# Tuning a minibinder against a sulfur carrier protein

The target is the sulfur carrier subunit of molybdopterin synthase from Gammaproteobacteria: MLKVLFFARVRETLDCAQLELPWSEQVARLDALQDSLCAQHGARWREVLEEDNMIRAVNQVVVQGDCALADGDEVAFFPPVTGG

The starting design is a 70-residue minibinder: SANEDFLNFFARALRKTMAIIKRVEKEQGADSPEAKKYVRIYKQLVSWYNGTFRLYLRELAASGLAPPLQ

Co-folded model of the target and the binder:
């Protein structure tokens, strides 16, 4: 299972604090997971998650760019601290 | 609360990122691009932690759930 967390404005705008999904090759990379979530949940999720400077973390480590995900990983999305 | 969840997450993230910085600085030097990248990330996490802490204190004061310690 992958666990996905949403914080601050992301959590409130999506009305979703967390979700879990099975790990598979289709979501074995961070970019693929994000694309899968956006495809499943629609345009509002894409607008929020694709905001400039959205911060993504895997197992409490912020990542820049794509990376591999393993079964049992925790992924988090939250906005930057500055005004936007 | 949501702010408390944030503080717990950022506290753990700060510890893990500092550990990465120390390892990368030992392996590649403090001036390496990778070390500078994780220092920038650490600074962003500190900003989130400090901003969230201020919101958490305001939340406690506004709620009346945590009166002065007297």
């Amino acid at each position: 299972m992958l666990k996905v967390l949403f914080f601050a404005r992301v959590r409130e705008t999506l009305d979703c604090a967390q979700l879990e999904l099975p790990w598979s090759e289709q979501v074995a990379r961070l970019d693929a997971l994000q694309d899968s979530l956006c495809a499943q949940h629609g345009a509002r999720w894409r607008e929020v998650l694709e905001e400039d400077n959205m911060i993504r973390a895997v197992n409490q480590v912020v990542v820049q760019g794509d990376c591999a995900l393993a079964d049992g990983d925790e992924v988090a999305f939250f906005p930057p601290v500055t005004g936007g | 609360s949501a702010n408390e969840d944030f503080l717990n997450f950022f506290a753990r993230a700060l510890r893990k990122t500092m550990a990465i910085i120390k390892r990368v600085e030992k392996e590649q030097g403090a001036d390496s691009p990778e070390a500078k990248k994780y220092v920038r990330i650490y600074k962003q996490l500190v900003s989130w932690y400090n901003g969230t802490f201020r919101l958490y204190l305001r939340e406690l004061a506004a709620s009346g759930l945590a009166p002065p310690l007297q």

The site centres on the target's strand residue Phe78. Around it lie loops carrying Phe7 and Ala8, the stretch from Asn59 to Gln64, and Pro79 to Val81. The binder covers this surface with two helices, the first bearing Phe6, Phe9, Phe10, Ala13 and Lys16, the second Ile41, Leu45 and Trp48.

Every structure and outcome here is computed, and none has been measured. A script picks the mutations, and each variant is built on the best design so far and compared with it.

## The polar rim and the second helix

Lys16Arg ranks lower than the starting design. The binder's Lys16 hydrogen-bonds to the target's Gln60 and the backbone of Asn59, while lying against Gln60 and Val61. Arginine keeps the charge, but the binder can no longer be placed reliably. Its broader tip may fit this loop less well in this design.

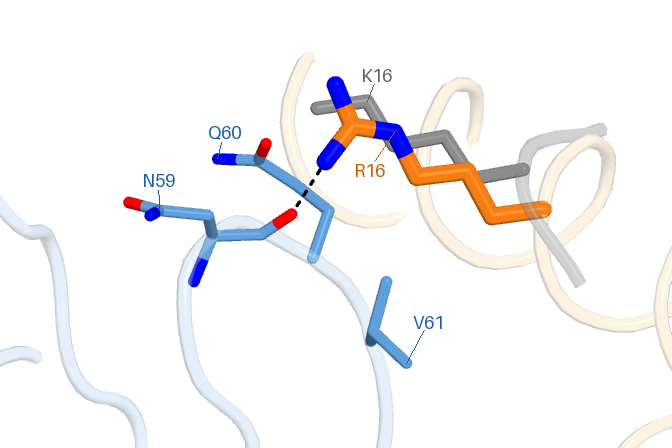
Lys16Arg, with the old side chain in gray, the new one in orange, and target residues Asn59, Gln60 and Val61 in blue. In every panel, a dashed line is a polar contact in that particular model; the discussion ignores those that don't recur across predictions.

With Gln44Pro, computed binding goes down sharply. The binder's Gln44 only grazes the target's Ile55, Pro80 and Val81, yet the variant has no dependable binding position. The likely cause is the backbone: proline lacks the amide hydrogen a helix needs and could distort the second helix.

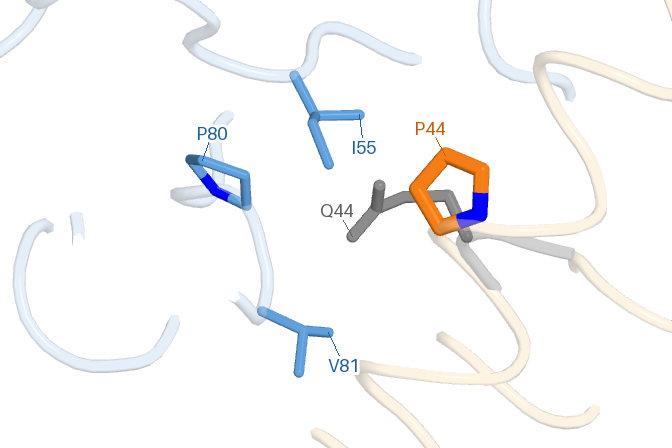
Gln44Pro laid onto the earlier design's pose, with target residues Ile55, Pro80 and Val81.

## The nonpolar face and its borders

Phe9Ile ranks far lower. On the binder's first helix, Phe9 rests against the target's Phe7, Gln60, Ala76 and Phe78. With isoleucine, the modelled complex becomes uncertain, probably because a shorter, branched side chain cannot cover the same ground as a flat ring.

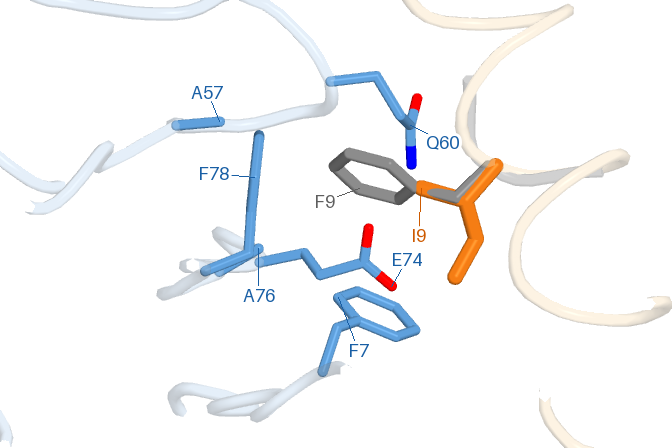
Phe9Ile laid onto the earlier design's pose, with target residues including Phe7, Gln60, Ala76 and Phe78.

Next door, Phe10Trp brings computed binding down. The binder's Phe10 leans on the target's Phe78, whereas the tryptophan variant finds no convincing placement. The larger double ring may crowd the middle of the interface.

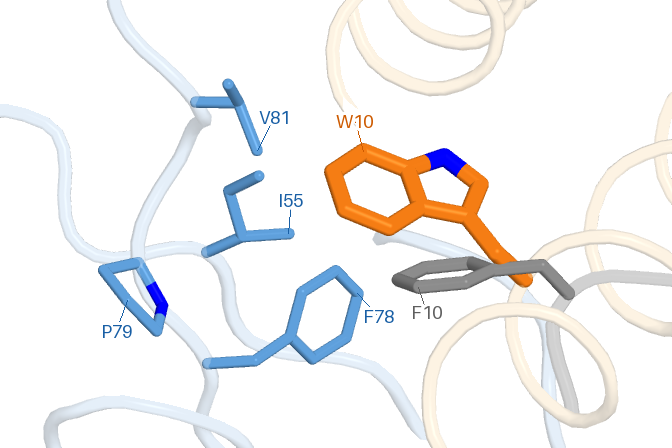
Phe10Trp beside the target's Ile55, Phe78, Pro79 and Val81.

Ile41Lys ranks much lower. From the binder's second helix, Ile41 makes a nonpolar contact with the target's Val62. Lysine leaves the docking unresolved, plausibly because a charge is costly to shelter against valine.

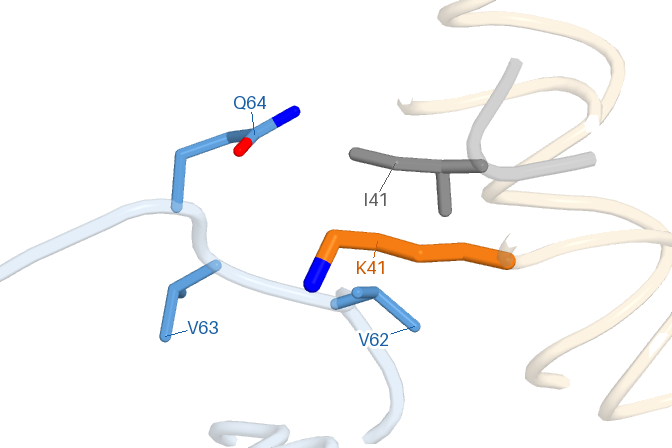
Ile41Lys near the target's Val62, Val63 and Gln64.

## Around the target's Gln60

For Lys16Tyr, computed binding goes down. Tyrosine puts a rigid, neutral ring where the binder's flexible lysine hydrogen-bonds to the target's Asn59 and Gln60. It may be unable to reproduce those bonds, though the model is too uncertain to show its contacts.

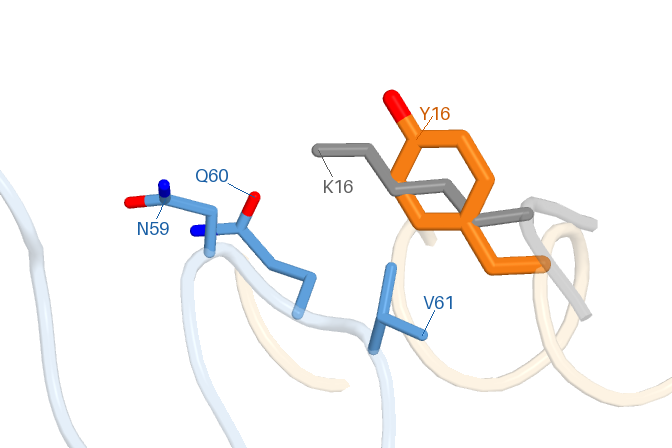
Lys16Tyr with the target's Asn59, Gln60 and Val61.

Ala13Gly ranks lower, so the starting design is still the best so far. The methyl group of the binder's Ala13 touches the target's Gln60, and without it no clear binding arrangement emerges. Glycine also tends to loosen helices, so lost contact and added flexibility could both contribute.

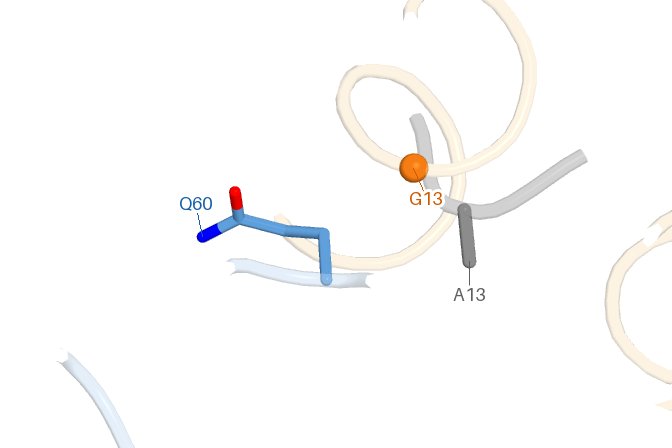
Ala13Gly opposite the target's Gln60.

Ala13Leu ranks higher and becomes the best design so far. Leucine keeps the contact with the target's Gln60 and also reaches Phe78, suggesting that it fills space alanine leaves empty.

Other contacts shift too. The binder's Lys37 gains a hydrogen bond to the target's Gln64, its Tyr38 meets Val62, and its Phe9 trades Phe78 for Glu74. Binder residues Ile20 and Ser47 lose touch with the target's Val61 and Val81, respectively.

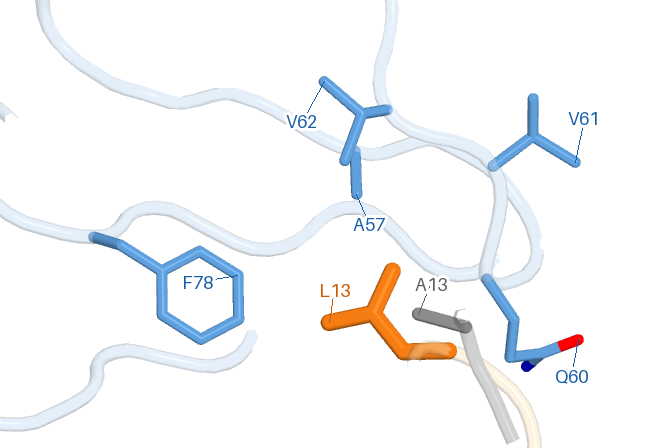
Ala13Leu among the target's Ala57, Gln60, Val61, Val62 and Phe78.

## Along the first helix

Lys26Arg, added to the Leu13 design, leaves computed binding about level and is not kept. Neither side chain makes lasting contact with the target from this far end of the binder's first helix, which fits the lack of effect.

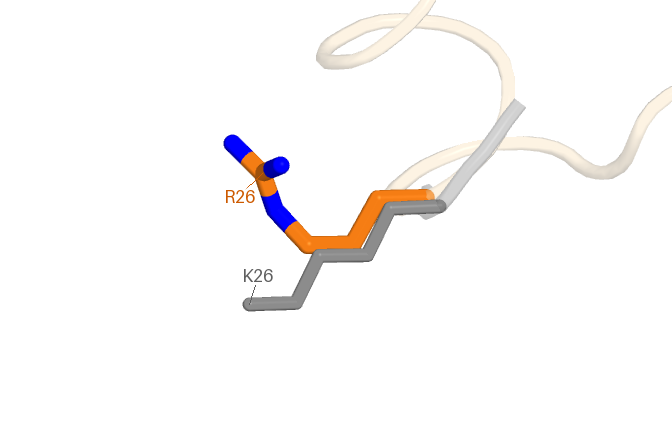
Lys26Arg, with no target residue close enough to draw.

Lys16His ranks about the same, so lysine stays. The binder's lysine hydrogen-bonds to the target's Asn59 backbone and to Gln60. Histidine bonds to the Gln60 backbone instead, still lies against that residue, and picks up Val61, as does the binder's Leu13. One way of holding the loop seems about as good as the other.

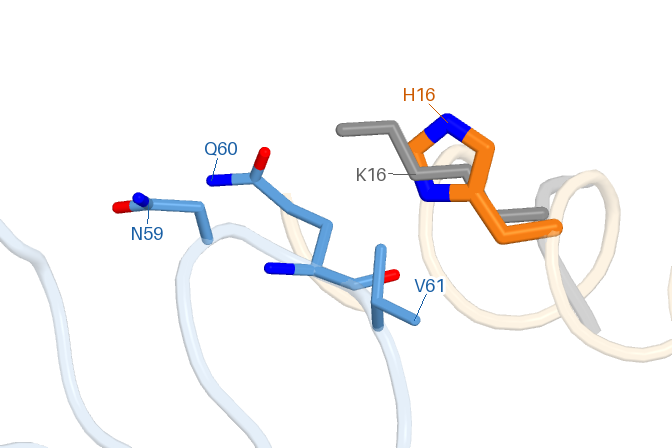
Lys16His alongside the target's Asn59, Gln60 and Val61.

## Facing the target's Phe7 and Phe78

With Phe10Leu, computed binding goes up sharply, and the mutation is carried forward with Leu13. Before the change, the binder's Phe10 presses against the target's Phe7 and Phe78. Leucine only brushes Phe78.

The gains appear nearby. The binder's Asp5 forms a salt bridge with Arg11, on a target helix, its Ala2 touches the same arginine, and its Phe6 exchanges Arg11 for Ala8. The binder's Phe9 gives up the target's Gln60 and Glu74. A smaller side chain at position 10 may let the first helix settle more favorably, an idea consistent with tryptophan's lower rank.

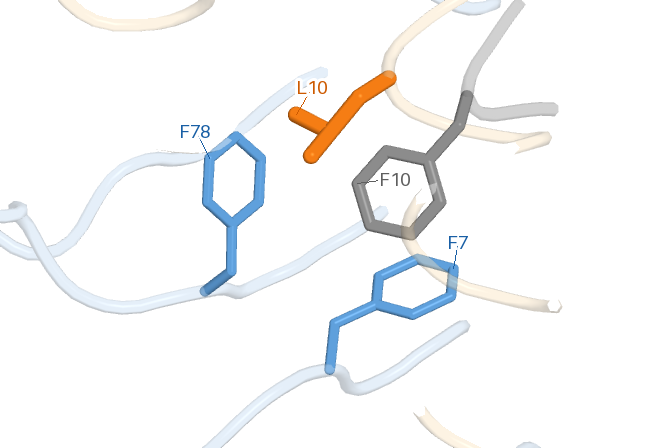
Phe10Leu next to the target's Phe7 and Phe78.

Phe6Met/Leu13Pro ranks far lower. In the best design so far, the binder's Phe6 contacts the target's Phe7, Ala8 and Phe78, while its Leu13 spans Gln60 and Phe78. The variant yields no trustworthy complex. A proline in mid-helix is a natural suspect, but its effect cannot be separated from the loss of the ring.

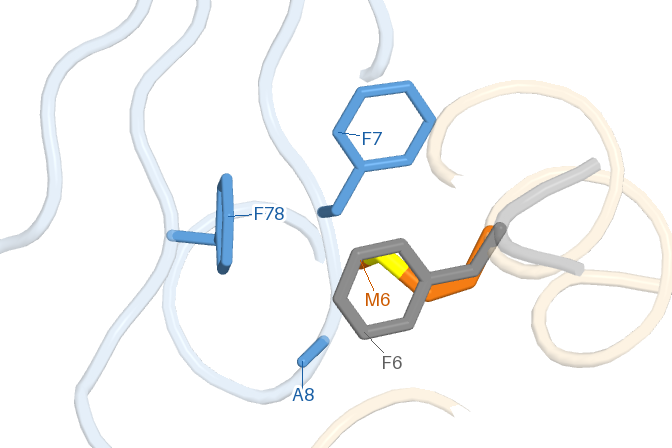
Phe6Met laid onto the earlier design's pose, with target residues Phe7, Ala8 and Phe78.

Phe9Leu/Leu10Ala sends computed binding steeply down. The binder's Phe9 now sits against the target's Leu5, Phe7, Ala76 and Phe78, with its neighbour Leu10 just reaching Phe78. Shrinking both leaves the binder's position in doubt. Together they may remove too much nonpolar surface, though neither mutation can be blamed alone.

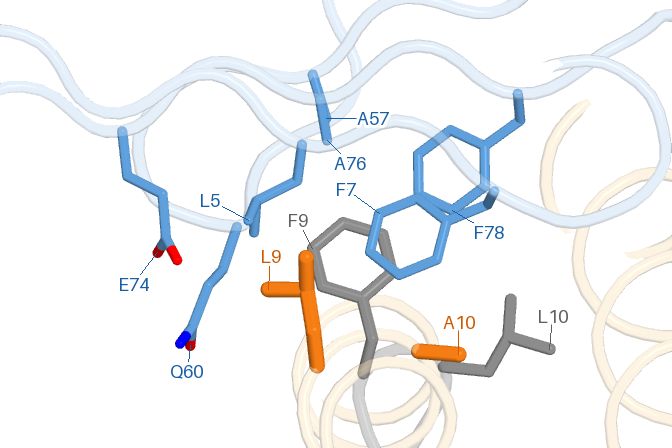
Phe9Leu/Leu10Ala with target residues including Leu5, Phe7, Ala76 and Phe78.

## The loops around the centre

Lys16Arg, now on the Leu10/Leu13 design, ranks about the same and is not adopted. Like lysine, the binder's arginine hydrogen-bonds to the target's Asn59 backbone and touches Val61, although it loses contact with Gln60. The same mutation ranks lower on the starting design, so a better-seated helix may depend less on this position.

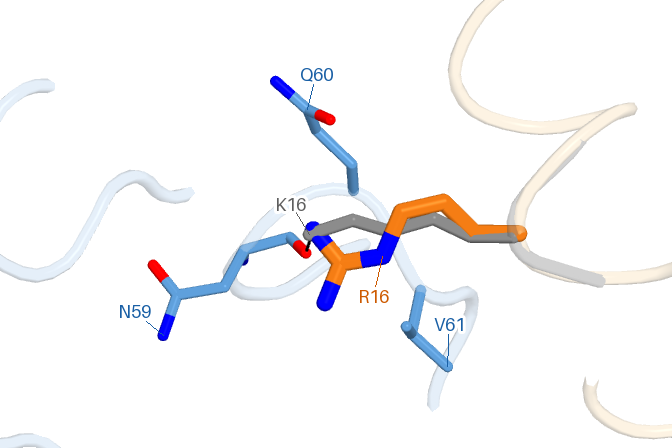
Lys16Arg beside the target's Asn59, Gln60 and Val61.

Phe6Trp ranks much lower. The binder's tryptophan meets the same target residues as phenylalanine: Phe7, Ala8 and Phe78. Elsewhere, binder residues Ala2, Gln44 and Leu45 lose their respective contacts with the target's Arg11, Ile55 and Val62. The bulkier ring may keep its own partners by nudging both helices out of position.

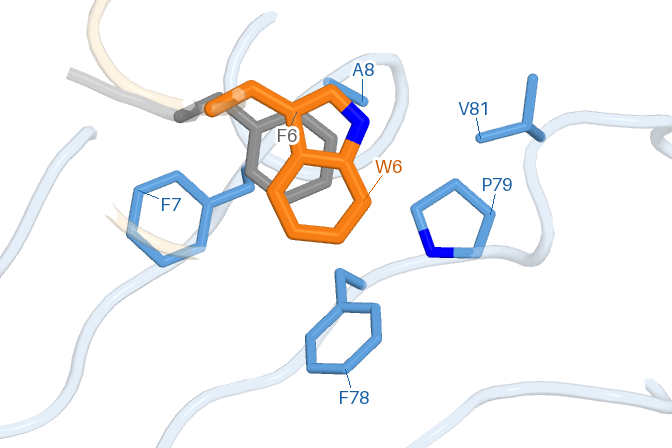
Phe6Trp with the target's Phe7, Ala8, Phe78, Pro79 and Val81.

With Gly51Leu/Phe53Lys, computed binding goes up, and both mutations are kept. Neither original residue, on the binder's second helix, consistently touches the target. Afterwards, Leu51 skims the target's Val81 and Lys53 still has no regular partner, so the contacts do little to explain the gain. Leucine may steady the helix, or lysine may suit an exposed position, but neither is tested alone.

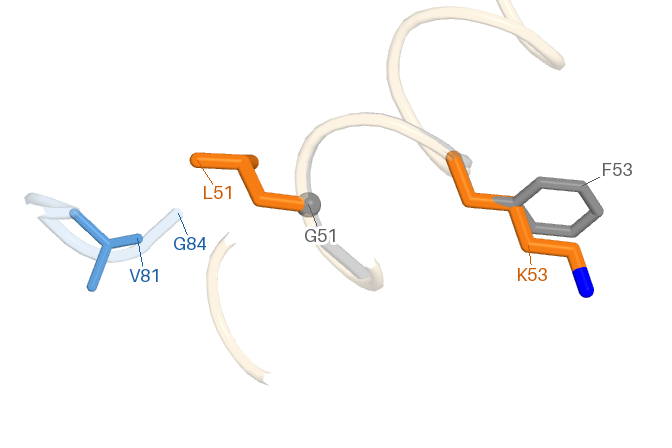
Gly51Leu/Phe53Lys with the target's Val81 and Gly84.

## What this target wants from a binder

The best design overall carries Phe10Leu/Ala13Leu/Gly51Leu/Phe53Lys. It ranks far higher than the start, and its interface is predicted with confidence.

Its sequence is: SANEDFLNFLARLLRKTMAIIKRVEKEQGADSPEAKKYVRIYKQLVSWYNLTKRLYLRELAASGLAPPLQ

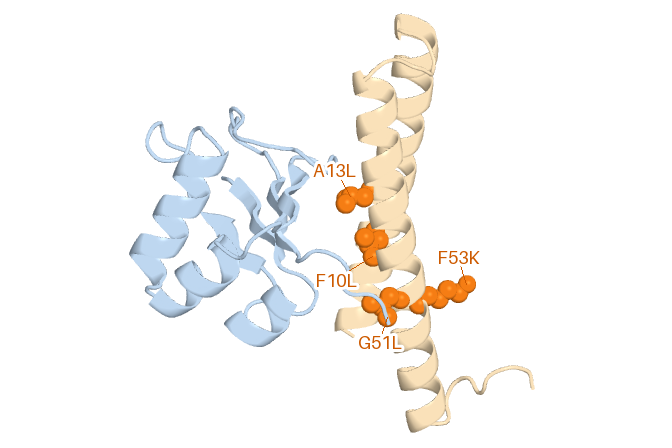
The final complex, with the target in pale blue, the binder in pale orange, and side chains that differ from the start as orange spheres.

The predictions favor a carefully sized nonpolar face over the target's Phe7 and Phe78. On the binder's first helix, that means phenylalanine at positions 6 and 9 and leucine at 10 and 13. Polar contacts flank this patch, with the binder's Asp5 pairing with the target's Arg11 and its Lys16 bonding to the Asn59 backbone. Histidine or arginine can serve at position 16 in the improved designs where each is tried.

On the second helix, the modelled interface rests on nonpolar Ile41 and Leu45 against the target's Val62. The binder's Trp48 covers the target's Ala8 and Phe78 through Val81 and hydrogen-bonds to the Pro79 backbone. Binder residues Asp5, Leu45 and Trp48 are never mutated, so the case for them comes from contacts alone. Leu51 and Lys53 are favored as a pair.

The predictions weigh against tryptophan at binder positions 6 and 10, isoleucine at 9, glycine at 13, tyrosine at 16, lysine at 41, and proline within the contacting helices. They reward fit over bulk, with a larger side chain helping at position 13 and a smaller one helping a turn away at position 10.